# Shaping an antibody Fv against a DUF5062 protein

Our target was a DUF5062 family protein from Aliagarivorans, or possibly one domain of it. The site brought together an early helix, a later helix and the loops that follow them, mixing hydrophobic side chains with glutamines and charged residues.

Here is the target sequence: MKTYKHEAQMLKKALQVGELYAQQRGFAKFPAGTSEKDKVAAIYMLLAEDKQLTPLPKDKQTGPEMRHKLVLWLAKQLPEDHYLLET

And here is the starting antibody Fv: VH: EVQLVESGGGLVQPGGSLRLSCEASEITLSDYFMNWVRQAPGKGLEWVSIILKSGRTYYADSVKGRFTISRDNSKNTMYLQMNSLRAEDTAVYYCARGDDDNDELFWGQGTLVTVSS VL: QSVLTQPPSVSAAPGQKVTISCSGSSSNISFLAFSWYQQLPGTAPKLLIYDDDKRASGIPDRFSGSKSGTSATLGITGLQTGDEADYYCGTFDFFRVRWVFGGGTKLTVL

Predicted complex (target, then binder):
Amino acid sequence: MKTYKHEAQMLKKALQVGELYAQQRGFAKFPAGTSEKDKVAAIYMLLAEDKQLTPLPKDKQTGPEMRHKLVLWLAKQLPEDHYLLET
Amino acid sequence: EVQLVESGGGLVQPGGSLRLSCEASEITLSDYFMNWVRQAPGKGLEWVSIILKSGRTYYADSVKGRFTISRDNSKNTMYLQMNSLRAEDTAVYYCARGDDDNDELFWGQGTLVTVSS
Amino acid sequence: QSVLTQPPSVSAAPGQKVTISCSGSSSNISFLAFSWYQQLPGTAPKLLIYDDDKRASGIPDRFSGSKSGTSATLGITGLQTGDEADYYCGTFDFFRVRWVFGGGTKLTVL
């Protein structure tokens, strides 16, 4: 299992990229005050539906597992020498 | 009030070298992503280089191999060493501070570099 | 060379409204947050708008930002002659670890 040194920062960036992805798909911005938990779930489900990530088994669709999937999704978009990819 | 003050600009011949400095007040530079951005006379903004909190550096393709960004934390000063200067490097050079997300920039007043024979 | 496209110039009379567009290509950069900078003649750029639609401290509310798809927009209402400046959009491409700016828009208040 790969754990990044900057995983919290990677998650923040993954949510920013994921929200913009959703807007290009025609979804509205998240309302102000939307929790991180709700953003993670919404973006995870969209990306899984669009086959941008491999879905978790239904019994493992937990908050921590979905957050890590978004981190991995972001990581695949970064060049190998990117500062966020430190382990 | 936070201030970024660039210095070290001047007139230099092609092939020459120059070192720019950016001194900060009221902030610690190593807490931020610090950038150099340049603007040729009458032209737009062009990003040149960044130094991260960790000291890791990245460069625009047009300057890679010729320019080196660095930081001296004891002096709270960032530098740009410019070697093998060309006429197209003529510009006002700005020091610019990014925040943790680096989604906004706060600018110094700039220092002029003129590369001319 | 810029991946962000702005109109080279816009103009309007005092008191009127203008909008300035900033369009990204359909690259990864279009997923990024945008900021806007005002450069008055002979001065350094100054932050107006960050995170697409948030005003920097001290910026009056007649300046506004928005983003739709790959296009960001700066709106300026109640134009004043002191608003004559160059306006740049910018985004931090955290994928390549570099800033990208639009080519700039010269605003003339007639």

We will mark the binder's heavy and light chains with H: and L:, and leave target residues unprefixed. Numbering runs sequentially along each chain and follows no antibody scheme. Every structure and binding outcome here came from a model, and none was measured.

At the start, the light chain lay against helical residues including Val17, Tyr21 and Leu74, while the heavy chain met Lys12, Lys13 and the stretch from Asp81 to Glu86. Each trial mutated the best design so far, which we will call the incumbent.

## Trial 1

In the H:L52D/H:Y58F/H:D101L/L:F94Y variant, predicted recognition of the target was poorer than in the incumbent. H:Leu52 had rested on Tyr83, H:Tyr58 had hydrogen-bonded to the backbone of Asp81 and Tyr83, H:Asp101 had paired with Lys12, and L:Phe94 had sat among Lys13, Val17, Leu74 and Leu78. The variant could not be placed reliably. Adding polarity at hydrophobic contacts may have hurt, but we cannot blame any single mutation.

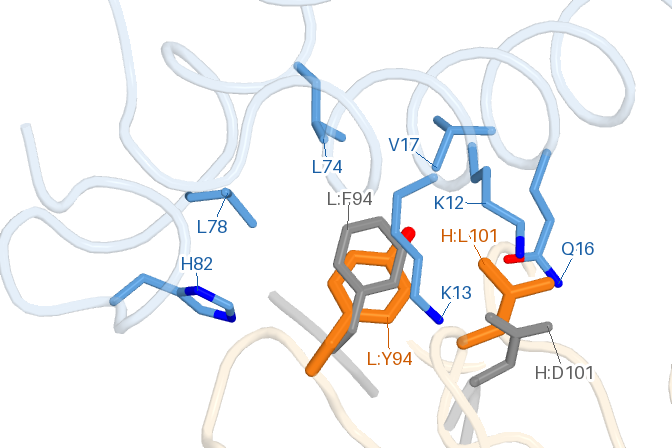
L:F94Y and H:D101L near Lys12, Lys13, Val17 and Leu78, with old side chains gray, new ones orange and target residues blue. In every panel, a dashed line is a polar contact in that particular model; the text follows the consensus of the predictions, so the two can differ.

## Trial 2

Given H:N102Y/L:F31L/L:A33L/L:R96P, modelled binding dropped. In CDR-L1, L:Phe31 had leaned on Tyr21 and Gln24, and L:Ala33 had grazed Leu20. Neither H:Asn102 nor L:Arg96 had held a lasting contact, although a bulky tyrosine or a rigid proline could reshape their loops. With no dependable pose for the variant, the cause remained open.

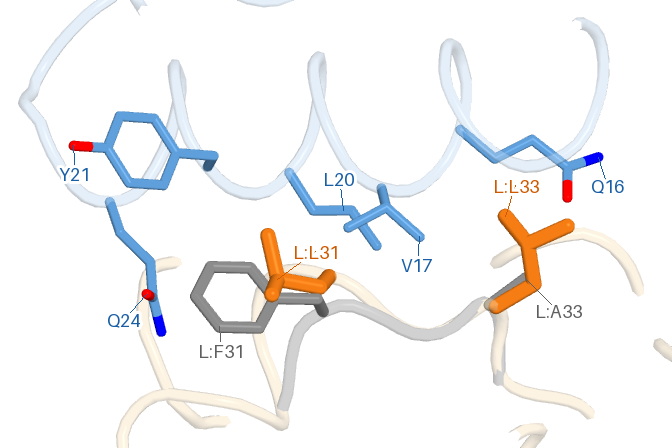
L:F31L and L:A33L, laid onto the earlier design's pose, near Gln16, Leu20, Tyr21 and Gln24.

## Trial 3

The CDR-L3 mutation L:F94H was predicted to weaken binding. The phenylalanine had nestled against Lys13, Val17, Leu74 and Leu78, with a backbone hydrogen bond to His82. The histidine variant's placement was uncertain, but this largely hydrophobic patch probably suited a smaller, polar ring less well.

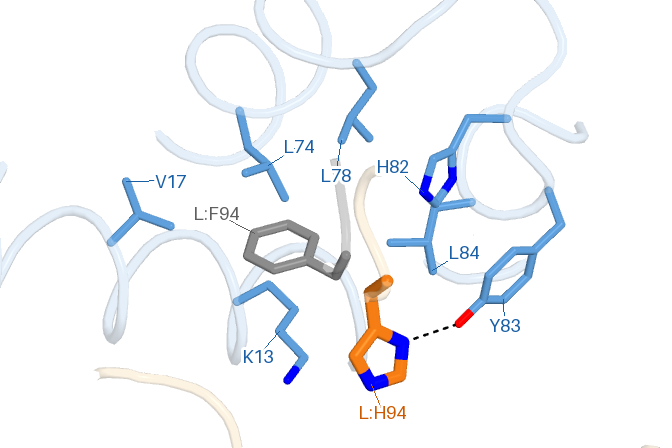
L:F94H among Lys13, Val17, Leu74, Leu78 and His82.

## Trial 4

Scoring L:S30Y/L:F31I/L:F92K/L:F94A suggested poorer binding. These mutations replaced the serine bonded to Gln24, removed the rings of L:Phe31 and L:Phe94, and put a charge in place of L:Phe92, which had no regular target partner. No clear pose emerged. Emptying the patch around Val17 and Leu78 was one plausible cost among several.

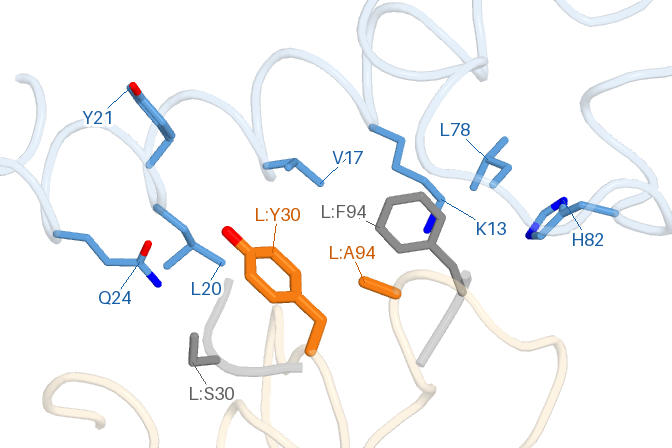
L:F94A and L:S30Y with Val17, Leu20, Gln24 and Leu78.

## Trial 5

In the L:F31Y/L:F94Y/L:F95L/L:V97L variant, computed recognition fell below the incumbent's. L:Phe95 had covered Val17, Gln77 and Leu78, and L:Val97 had met His82 and Tyr83. The leucines changed those side-chain shapes, while the tyrosines added hydroxyls to packing rings. Even such conservative mutations may have spoiled the fit, though we had no trustworthy pose to check. The starting design stayed the incumbent.

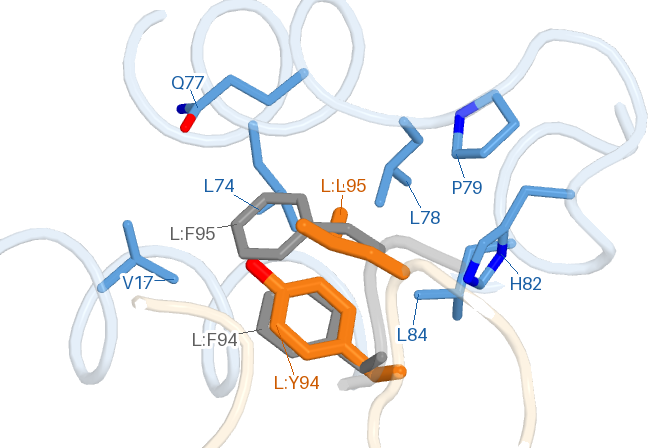
L:F94Y and L:F95L beside Val17, Leu74, Gln77 and Leu78.

## Trial 6

Given H:D101T, predicted binding rose. In CDR-H3, the aspartate had formed a salt bridge with Lys12 and a backbone hydrogen bond to Lys13; the threonine made a backbone bond to Lys12 instead. Elsewhere, L:Ser26 gained a backbone bond to Gln24 and L:Ile29 reached Leu20, while H:Tyr58 let go of the Tyr83 backbone. The salt bridge was apparently dispensable, perhaps because the interface settled better without it. The mutation was carried forward.

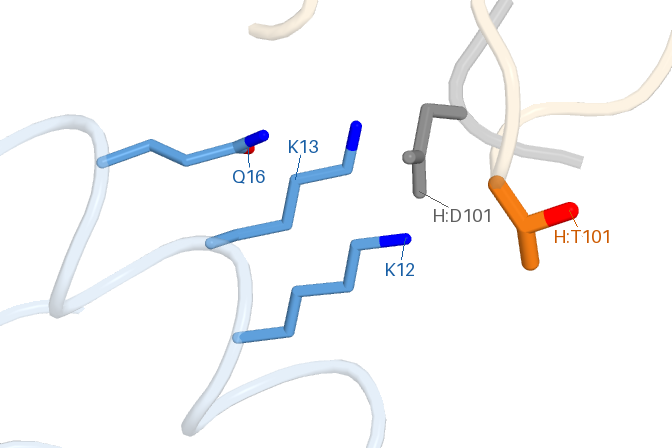
H:D101T beside Lys12, Lys13 and Gln16.

## Trial 7

The combination H:Y58Q/L:F31L/L:A33L/L:K54E strengthened modelled binding, and all of it entered the incumbent. L:Phe31 had by then only brushed Leu20, and L:Ala33 had no stable partner. In a shifted pose, L:Leu31 packed against Val17, Leu20 and Tyr21, and L:Leu33 against Gln16 and Leu20. H:Gln58 gave up the tyrosine's bond to Asp81, and L:Glu54, like the lysine, stayed out of contact.

New links joined H:Thr101 to Gln16, L:Ser30 to Gln24 and L:Asp53 to Lys29, while L:Ser26, L:Ile29 and L:Leu32 lost contacts. Fuller hydrophobic coverage of the helix is an attractive explanation. Remember, though, that the same leucines appeared in trial 2, so the accompanying mutations seem to have mattered.

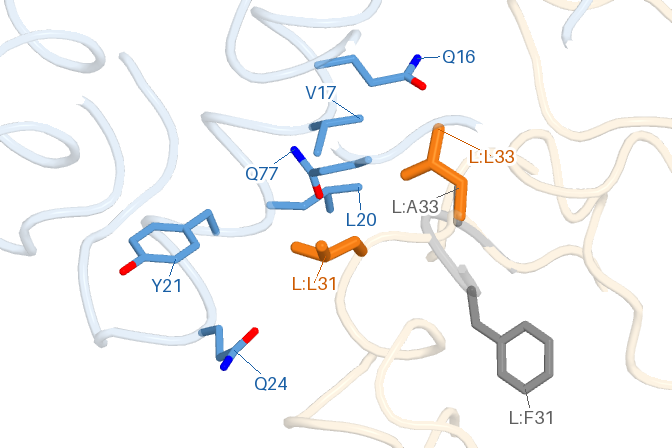
L:F31L and L:A33L near Gln16, Val17, Leu20 and Tyr21, with the old binder laid onto the new pose.

## Trial 8

Scoring H:S54D/L:S30A/L:F34V/L:V97I pointed to poorer predicted binding. H:Asp54 brought a negative charge close to Glu86, where serine had made no lasting contact. L:Ala30 traded a hydrogen bond for packing at Gln24, L:Val34 remained uninvolved, and L:Ile97 kept His82 and Tyr83. Despite new CDR-H3 contacts, H:Phe33 left Tyr83, and hydrogen bonds from H:Arg56 to Asp81 and H:Asp100 to Lys13 disappeared. Charge repulsion may have contributed, but it was not tested alone.

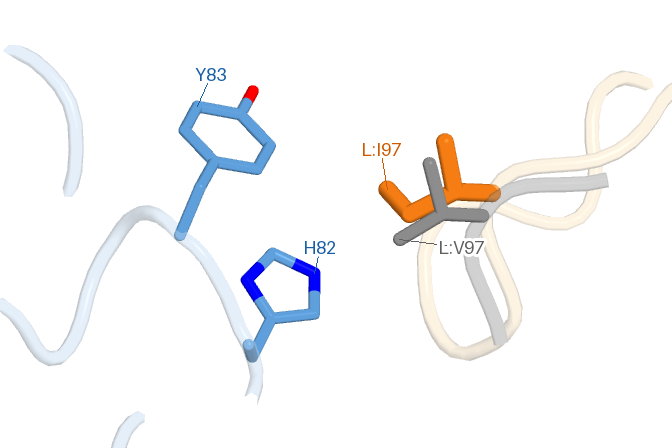
L:V97I beside His82 and Tyr83.

## Trial 9

In the H:S54P variant, recognition was predicted to be poorer than in the incumbent. Neither residue at this CDR-H2 position engaged the target. Yet CDR-H3 lost the backbone bonds from H:Asp100 to Lys13 and H:Thr101 to Gln16, while H:Thr101 met Lys12 and H:Asp103 bonded to Gln16. Proline's constrained backbone may have acted indirectly, changing how the heavy chain sat.

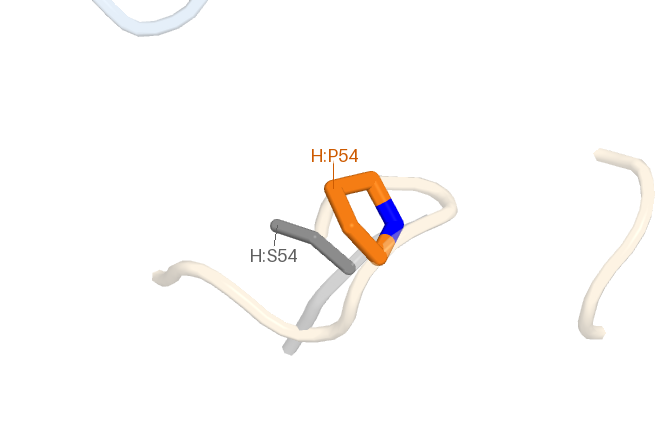
H:S54P, with no target residue close enough to draw.

## Trial 10

Given L:S30A, computed binding stayed about level, and the incumbent kept its serine. Alanine lay against Gln24 where serine had hydrogen-bonded, and L:Phe95 picked up Val17. Either that bond was worth little or the new packing made up for it.

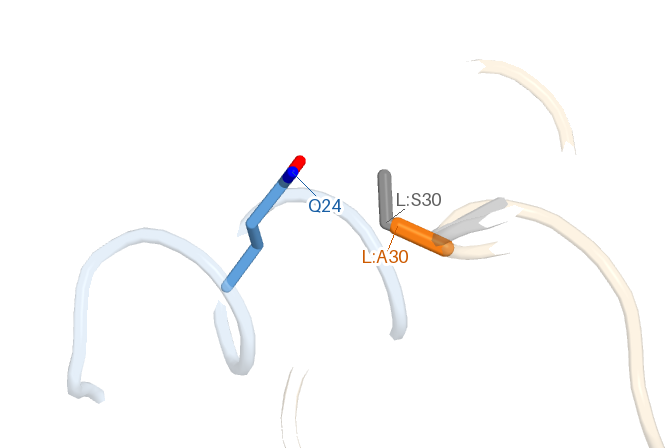
L:S30A beside Gln24.

## Trial 11

The CDR-L2 mutation L:D52N weakened predicted binding. Aspartate and asparagine both merely skimmed Leu20, so local contacts did not explain it. Farther off, CDR-H3 gained salt bridges to Lys12 and Lys13 but lost the same backbone bonds as in trial 9. We might infer that those bonds marked a better fit than extra charge pairs did.

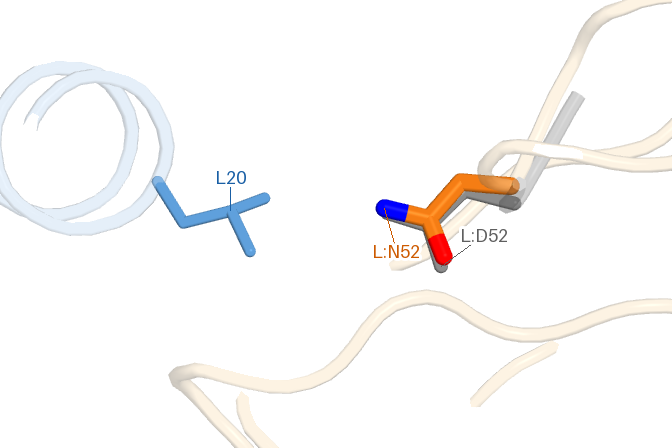
L:D52N near Leu20.

## Trial 12

Scoring H:K53T suggested essentially unchanged binding. Neither lysine nor threonine held the target from this CDR-H2 position, which probably explains why losing the charge mattered little. The mutation was not kept.

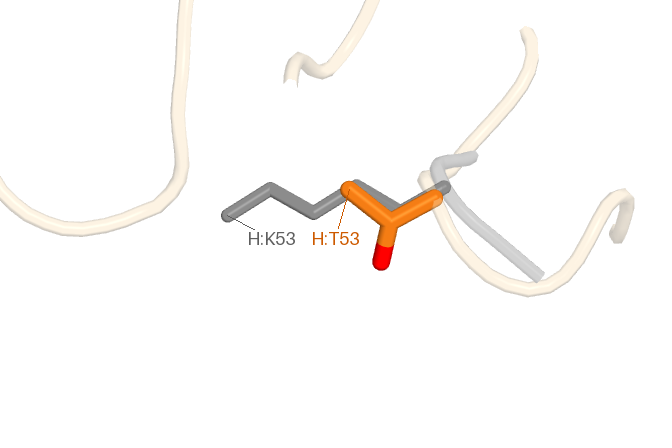
H:K53T, with no target residue within drawing range.

## Trial 13

In the H:D103S variant, modelled recognition improved over the incumbent, and the serine was retained. Neither side chain made a steady target contact, but nearby H:Asp100 began to pack against Tyr83. Removing a charge from the acidic CDR-H3 may have eased repulsion within the loop and let it settle.

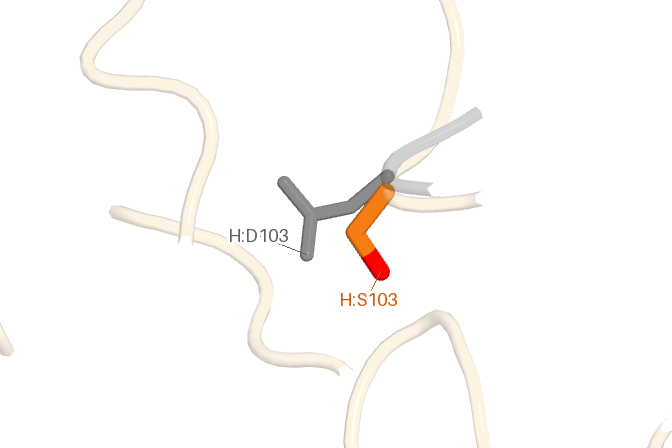
H:D103S, with no target residue near enough to show.

## Trial 14

Given L:L31Y, expected binding dropped. Tyrosine reached Val17, Leu20 and Tyr21 just as leucine had, but neighbouring L:Ser30 lost its hydrogen bond to Gln24. Since that bond had seemed expendable in trial 10, a poorer fit of the large, hydroxyl-bearing ring was the likelier reason.

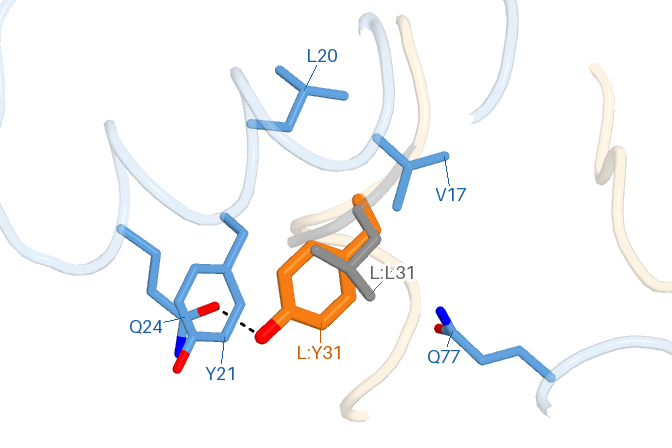
L:L31Y against Val17, Leu20, Tyr21 and Gln24.

## Trial 15

The combination H:F33V/H:R56K/H:D100H/L:D53N was predicted to weaken binding greatly. In CDR-H1, H:Val33 no longer reached Tyr83. H:Lys56 kept arginine's contacts with Tyr83 and Glu86 but lost its bond to the Asp81 backbone. H:His100 preserved the aspartate's contacts, while L:Asn53 reduced the Lys29 salt bridge to a hydrogen bond. These losses probably added up, though we cannot apportion them.

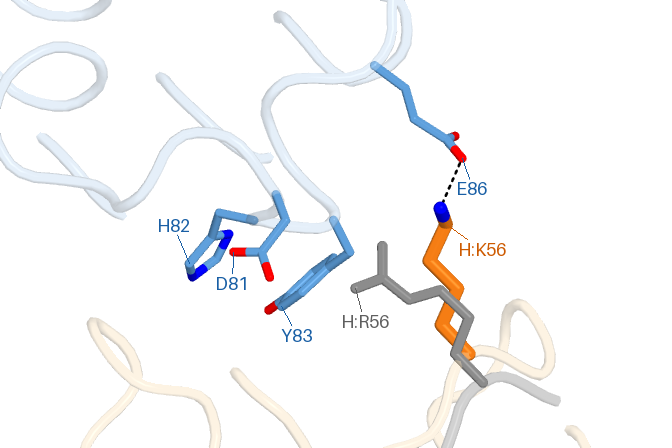
H:R56K with Asp81, His82, Tyr83 and Glu86.

## Trial 16

Scoring H:S54D/H:Q58Y/L:S30A/L:L31F suggested far poorer binding in the model. H:Tyr58 restored bonds to the backbone of Asp81 and Tyr83, and L:Phe31 kept leucine's partners. However, H:Asp54 again approached Glu86, L:Ala30 lost serine's hold on Gln24, H:Arg56 released Asp81, and H:Asp100 stopped packing against Tyr83. The echo of trial 8 made repulsion a suspect, without isolating it.

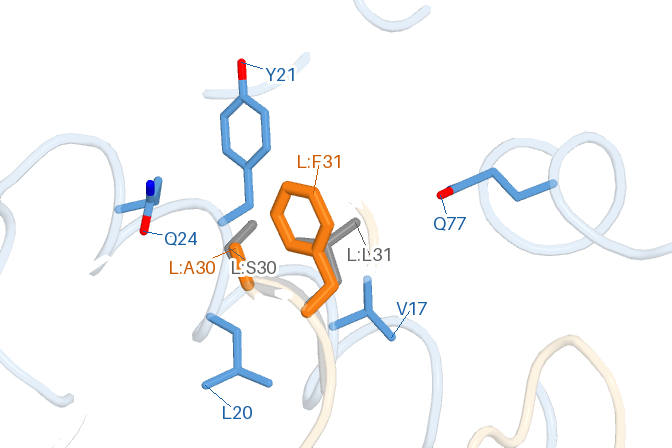
L:L31F and L:S30A near Val17, Leu20, Tyr21 and Gln24.

## Trial 17

In the L:L31H variant, predicted recognition was poorer than in the incumbent. Histidine kept Val17 but lost Leu20 and Tyr21. As with tyrosine, a flat ring with polar atoms seemed to suit this hydrophobic helix face less well than branched leucine.

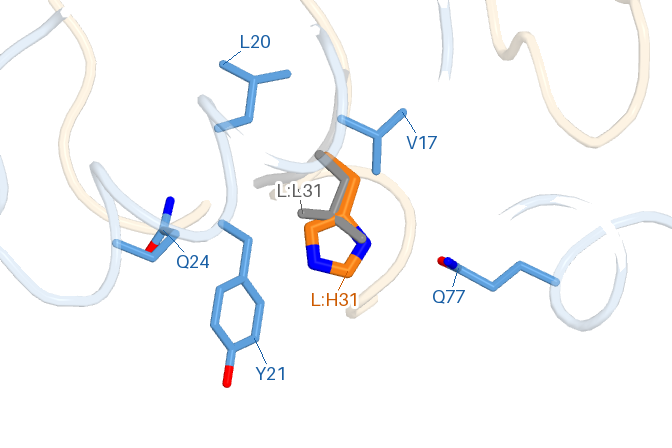
L:L31H with Val17, Leu20 and Tyr21.

## What this target wants

The best design was the incumbent from trial 13, carrying H:Y58Q/H:D101T/H:D103S/L:F31L/L:A33L/L:K54E. Its predicted binding was far better than the start's, and its interface was modelled with confidence.

Here is its sequence: VH: EVQLVESGGGLVQPGGSLRLSCEASEITLSDYFMNWVRQAPGKGLEWVSIILKSGRTQYADSVKGRFTISRDNSKNTMYLQMNSLRAEDTAVYYCARGDDTNSELFWGQGTLVTVSS VL: QSVLTQPPSVSAAPGQKVTISCSGSSSNISLLLFSWYQQLPGTAPKLLIYDDDERASGIPDRFSGSKSGTSATLGITGLQTGDEADYYCGTFDFFRVRWVFGGGTKLTVL

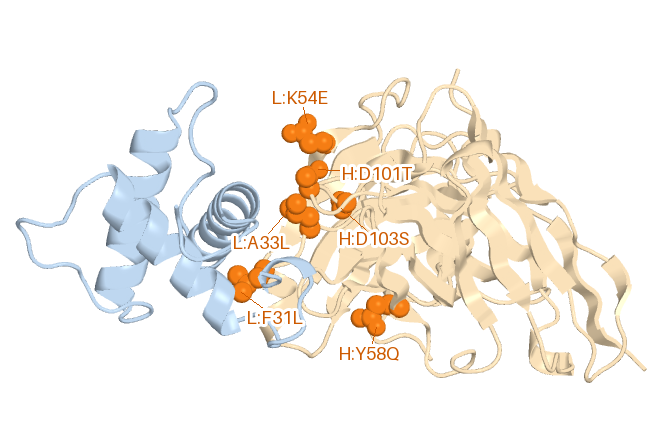
The final complex, with the target pale blue, the binder pale orange and side chains that differ from the start as orange spheres.

So what did the predictions favor? On the light chain, they favored hydrophobic coverage: L:Leu31 and L:Leu33 around Leu20, L:Phe94 and L:Phe95 around Leu78, and L:Val97 against His82 and Tyr83, with acidic L:Asp53 facing Lys29. Single mutations supported L:Leu31 and L:Phe94 most directly, whereas L:Ser30 tolerated alanine.

On the heavy chain, the favored design surrounded Tyr83 with H:Phe33, H:Leu52, H:Asp100 and H:Arg56, whose guanidinium suited the neighbourhood of Glu86 and the Asp81 backbone. Small, neutral H:Thr101 and H:Ser103 were preferred to aspartates, with CDR-H3 holding Lys13 and Gln16 through its backbone.

The predictions argued against histidine in place of L:Phe94, histidine or tyrosine in place of L:Leu31, asparagine in place of L:Asp52, and proline in place of H:Ser54. Less directly, they warned against an acid near Glu86 and against thinning the contacts around Tyr83. Overall, they appeared to favor well-fitted packing and backbone hydrogen bonds over extra salt bridges.